# Fitting a minibinder to YjhB

A site crowded with lysine, arginine and glutamate poses a chemical problem: a binder must accommodate their charges while competing with the water around them. Here that site belongs to ADP-ribose pyrophosphatase YjhB, a NUDIX enzyme from Fusobacteriota. All structures and outcomes below are computed, and none rests on a binding measurement.

Target sequence: MNKNPRVRVAGILVKEGKLLLIQHKKNGKEYWLLPGGGVDFGETMQKALKREFIEETNLNIRVNDLLFISEAIDPNGEKHIINFFFEVEYSSGILKLSKEKRLVDLKYIDINKIDNIVMYPNIKKELIDYFKNNDKNIKYIGNIWE

Starting binder: HPLTPREQLEDLVRELNNEREDFANETSDDLAVADAKSLVAVHQLLLAFAAENGFGLGDIEEIMREQGIDEEDMSDQLAAADRTLERAAQ

Computed backbone of the complex, before any changes:
Amino acid sequence: MNKNPRVRVAGILVKEGKLLLIQHKKNGKEYWLLPGGGVDFGETMQKALKREFIEETNLNIRVNDLLFISEAIDPNGEKHIINFFFEVEYSSGILKLSKEKRLVDLKYIDINKIDNIVMYPNIKKELIDYFKNNDKNIKYIGNIWE
Amino acid sequence: HPLTPREQLEDLVRELNNEREDFANETSDDLAVADAKSLVAVHQLLLAFAAENGFGLGDIEEIMREQGIDEEDMSDQLAAADRTLERAAQ
């Protein structure tokens, strides 16, 4: 058992009013995530996020402001994750879904429709509020475990 | 050009590590069960492939080291996946 929290980064990329999301399918369950992943020992969060965007979407991005921090603490004691959510901007590349088996779609979804999707971690309320108010103050969301 | 059995083993180890990261980073009960099932399934496929092609646990461990995979964490996550599935079955 890893006794230390894991650090994960995710990118919020908006283009023409649409949010870039990745769809996963696993054991018949389909759900959406922001592109991102774990931070490796010895790399910055910015570097990890750029690496994950290339791996998952084939896009080069510029990492801008940190917008949200959340945690995911498993009540059964198996997991503790600290998530950092960054605003990102497109730099270059052509959108291409990774060949990784669980990734089934890669889509820009209208920000007015994200309340209707299943997203993990579930930060839809915070995203919708951010899109309405453009408040760049960092928000600590707290523990999200569903 | 077709992959050699060793290259196929390397790909399976890489897939196993992707499943480990997905399970380790999962943030909900429902998805944790789904990720645990996938991690265990890929592990079983890896072991079966290794046995069929004359590879042992030492070969798998060597490949993990070459790919920079933390073997202790892999063992821990596989155990956690088993516990997750046991709890879901109750």

Each step alters the current lead, and its changes carry forward only if the variant becomes the new lead.

## Step 1

Q: Binder Lys37 rests against target Asn27, while binder Asp76 touches target Met1 and hydrogen-bonds to its backbone. What do K37R and D76E do?

A: The variant ranks about the same. Both longer side chains largely lose their contacts, perhaps offset by gains elsewhere, including a salt bridge to target Lys29.

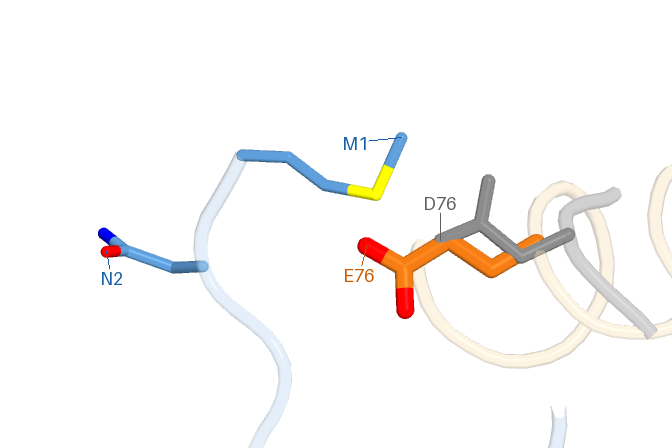
D76E near Met1 and Asn2, with the old side chain gray, the new one orange and target residues blue. Dashes in these pictures mark polar contacts in a single prediction; only those that persist from model to model count as bonds in the text.

## Step 2

Q: In the binder's loop, Ser28 lies against target Tyr120 and Glu146. How does S28R fare?

A: The ranking hardly moves. Arginine adds a hydrogen bond to Tyr120 but approaches the target's positive Lys29, so the effects may cancel.

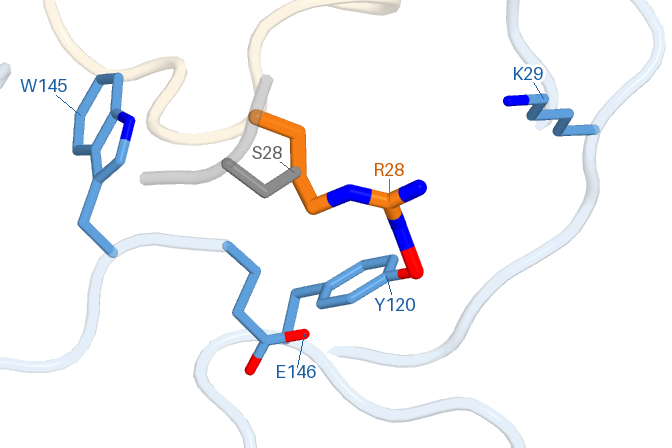
S28R with target Lys29, Tyr120, Trp145 and Glu146.

## Step 3

Q: Arg83 and Arg87, on binder helix 4, form salt bridges with target Glu78, and Arg87 also touches target Asn76. What follows from R83K and R87Q?

A: The pair ranks worse, and the binder cannot be placed reliably. Weaker pairing with Glu78 is a plausible cause, though neither change is isolated.

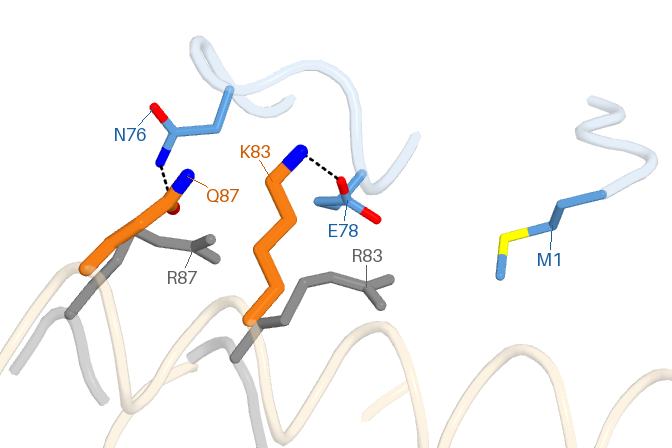
R83K and R87Q with target Asn76 and Glu78.

## Step 4

Q: Asn25, on binder helix 1, only grazes target Arg6, Arg8, Gly38 and Ile81. What does N25L do?

A: It is expected to enhance affinity and enters the lead. Leucine settles against target Arg6, Arg8, Gly37 and Ile81, probably because the isoleucine and the arginines' carbon stems suit a nonpolar neighbour.

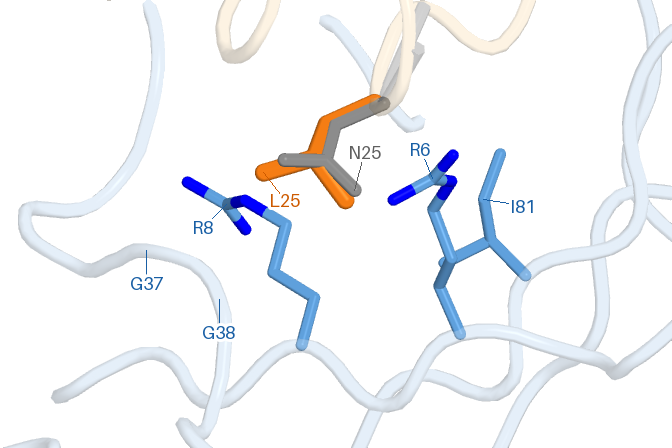
N25L with target Arg6, Arg8, Gly37 and Ile81.

## Step 5

Q: Ala80, on binder helix 4, scarcely reaches target Glu78. How does A80L compare?

A: It ranks better and is kept. Leucine lies against target Glu78 and Lys79, likely covering hydrocarbon portions that alanine leaves exposed.

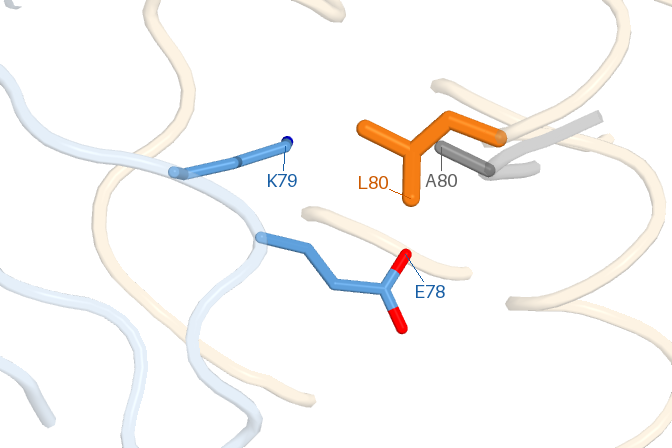
A80L with target Glu78 and Lys79.

## Step 6

Q: Asp35, on binder helix 2, touches target Lys26 and pairs with its charge. What happens with D35T?

A: The result is a predicted tie, so Asp35 stays. Threonine keeps the contact without the salt bridge, suggesting that this charge is dispensable.

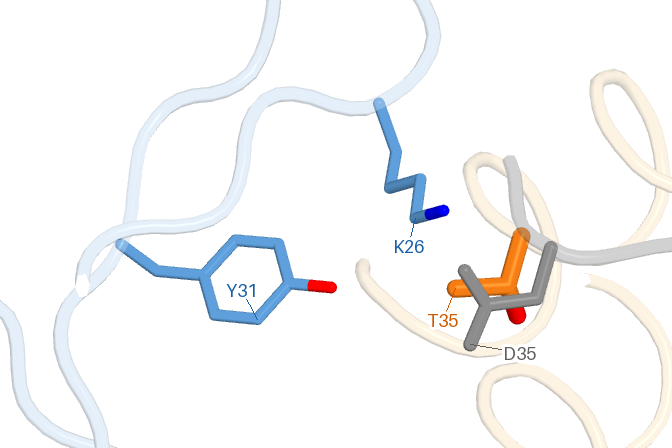
D35T with target Lys26 and Tyr31.

## Step 7

Q: Binder Leu80 covers target Glu78 and Lys79. What is the effect of L80N?

A: A large predicted loss follows. Asparagine, similar in size but polar, retains only the Glu78 contact, which supports a role for nonpolar packing here.

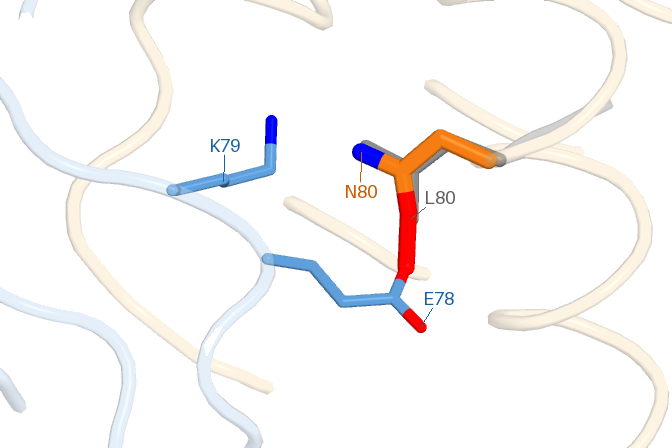
L80N with target Glu78 and Lys79.

## Step 8

Q: Phe23, on binder helix 1, leans on target Lys79 and makes a backbone hydrogen bond to it. How does F23Q fare?

A: It ranks far worse. The hydrogen bond survives but the packing disappears, so the ring's contact with the lysine probably matters.

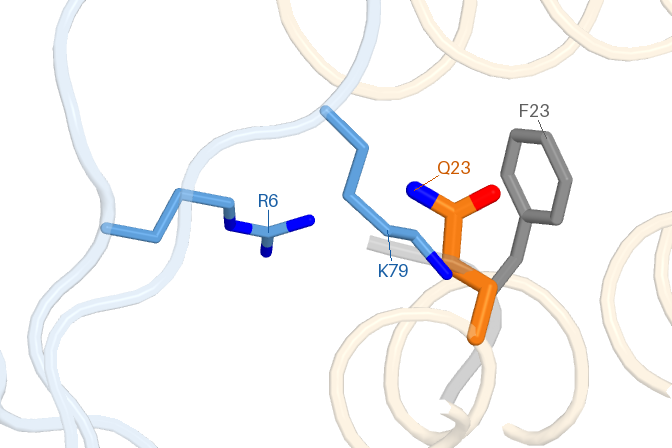
F23Q with target Arg6 and Lys79.

## Step 9

Q: Glu21, on binder helix 1, sits near the target's acidic Asp40 and Glu52. Binder loop residue Glu26 brushes target Tyr31, Lys79, Ile81 and Trp145. What do E21R and E26A do?

A: The pair is superior by the score and joins the lead. Arg21 has no lasting target contact, and Ala26 touches only lightly. Less repulsion at 21 or removal of a poorly paired charge at 26 could contribute, but this step cannot separate them.

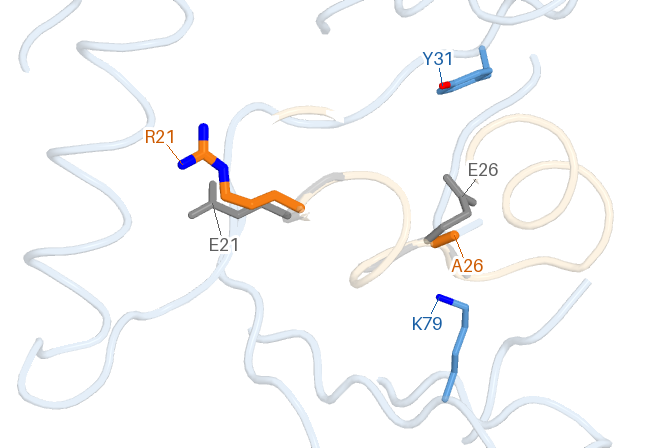
E21R and E26A with target Tyr31 and Lys79.

## Step 10

Q: On binder helix 2, Leu31 meets target Tyr31 and Tyr120, and Asp35 pairs with target Lys26. What comes of L31M with D35T?

A: This is a predicted gain, and both carry forward. Met31 meets the same tyrosines, and Thr35 still touches Lys26. Since D35T alone is neutral in step 6, methionine is the likelier contributor, perhaps flexing to fit the rings.

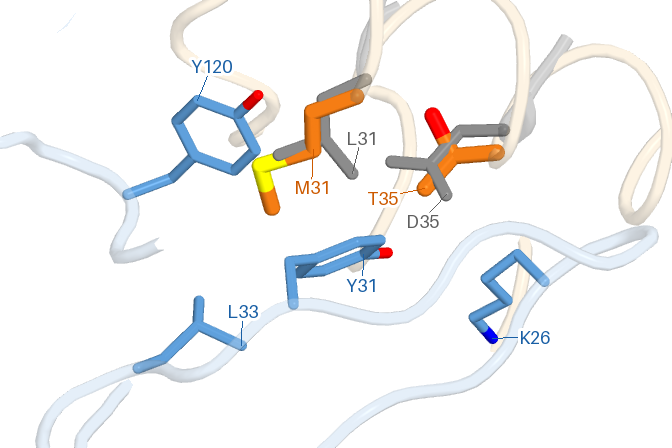
L31M and D35T with target Lys26, Tyr31 and Tyr120.

## Step 11

Q: Binder Arg83 and Arg87 still pair with target Glu78, with Arg87 against target Asn76. How do R83H and R87N compare?

A: The variant is far inferior by the score, with no dependable binding arrangement. As in step 3, both arginines are gone, and these shorter, largely neutral residues presumably cannot replace their salt bridges.

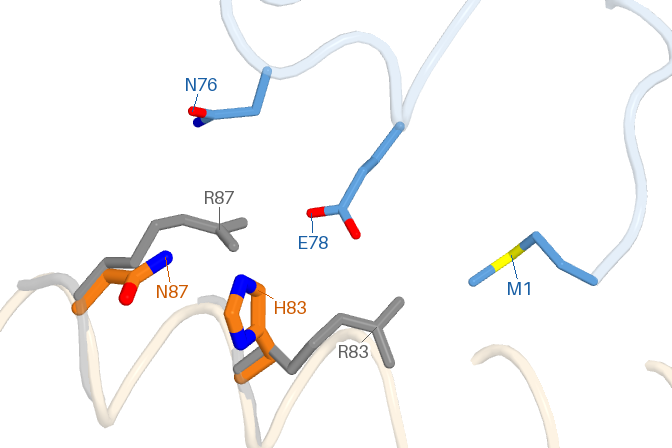
R83H and R87N laid onto the earlier design's pose, with target Asn76 and Glu78.

## Step 12

Q: Binder Arg21 now lies near the target's positive Lys101. What does the reversal R21E do?

A: It ranks better and becomes the current lead. Glutamate again approaches target Glu52, but the apparent repulsion from Lys101 goes, and binder Asp22 regains its salt bridge to target Arg102. This points to E26A as the useful change in step 9, although the background now differs.

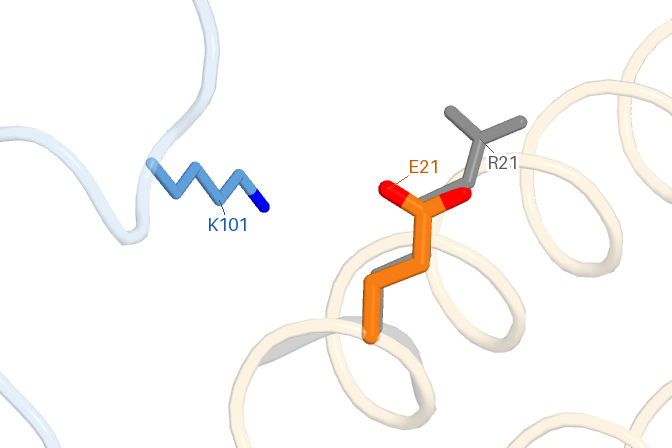
R21E with target Lys101.

## Step 13

Q: Binder loop residue Thr27 rests on target Ala72, and binder Leu80 on target Glu78 and Lys79. What follows from T27A and L80D?

A: Together they are expected to reduce affinity greatly. Ala27 makes only glancing contacts. Asp80 pairs with target Lys3 but loses its packing and brings negative charge beside Glu78. Step 7 suggests that losing leucine could suffice, leaving the cost of T27A uncertain.

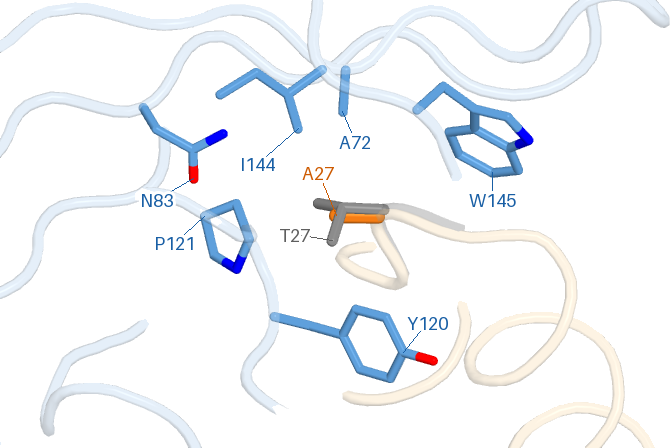
T27A with target Ala72, Pro121, Ile144 and Trp145.

## Step 14

Q: Arg20, on binder helix 1, is close to the like-charged target Arg6. How does R20A fare?

A: It ranks about level, so arginine stays. Alanine makes no persistent contact, suggesting that any repulsion removed is minor.

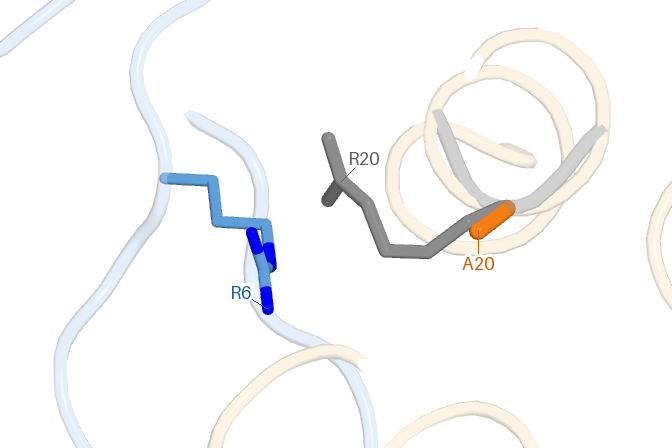
R20A with target Arg6.

## Step 15

Q: Binder Thr35 sits against target Lys26. What happens with T35R?

A: The predicted loss is large, and the binder's placement becomes uncertain. Aspartate and threonine are both tolerated, so arginine's bulk or its positive charge near Lys26 may be responsible.

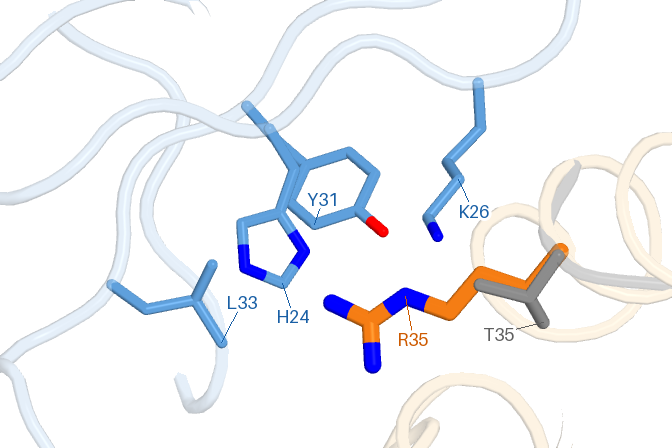
T35R laid onto the earlier design's pose, with target His24, Lys26, Tyr31 and Leu33.

## Step 16

Q: Binder Phe23 contacts target Lys79, and binder Met31 contacts target Tyr31 and Tyr120. What do F23R and M31I do?

A: They rank far worse. Arg23 keeps the backbone hydrogen bond but trades packing for like charge beside Lys79. Ile31 retains the tyrosines and adds target Lys29. Step 8 makes the lost ring a likely cause, without clearing M31I.

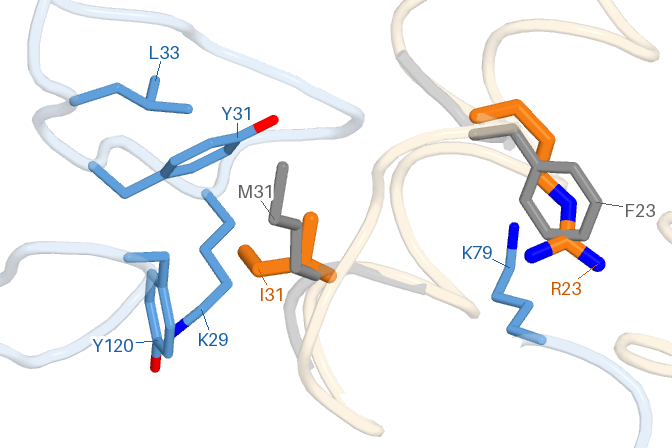
F23R and M31I with target Lys29, Tyr31, Lys79 and Tyr120.

## What this target wants

The best design is the lead from step 12, carrying N25L, E26A, L31M, D35T and A80L. It ranks far better than the start, and its interface is predicted with confidence.

Final binder: HPLTPREQLEDLVRELNNEREDFALATSDDMAVATAKSLVAVHQLLLAFAAENGFGLGDIEEIMREQGIDEEDMSDQLALADRTLERAAQ

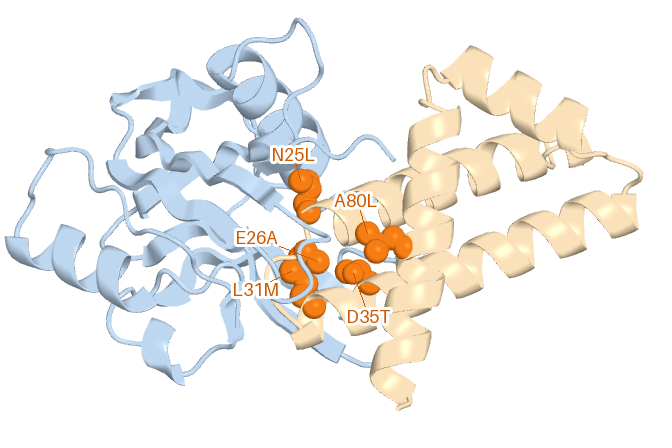
The final complex, with the target pale blue, the binder pale orange and side chains that differ from the start as orange spheres.

Despite the site's many charges, the predictions favor nonpolar binder side chains at key positions: Phe23 against target Lys79, Leu25 against target Arg6, Arg8 and Ile81, and Leu80 across target Glu78 and Lys79. They also favor keeping binder Arg83 and Arg87 paired with target Glu78. Less directly, they support methionine at binder position 31, against the target's tyrosines, and alanine at 26. Binder position 35 accepts compact threonine or aspartate, and 21 prefers glutamate to arginine in the final background.

The predictions argue against polar replacements at binder positions 23 and 80, arginine at 35, and replacing Arg83 and Arg87 together.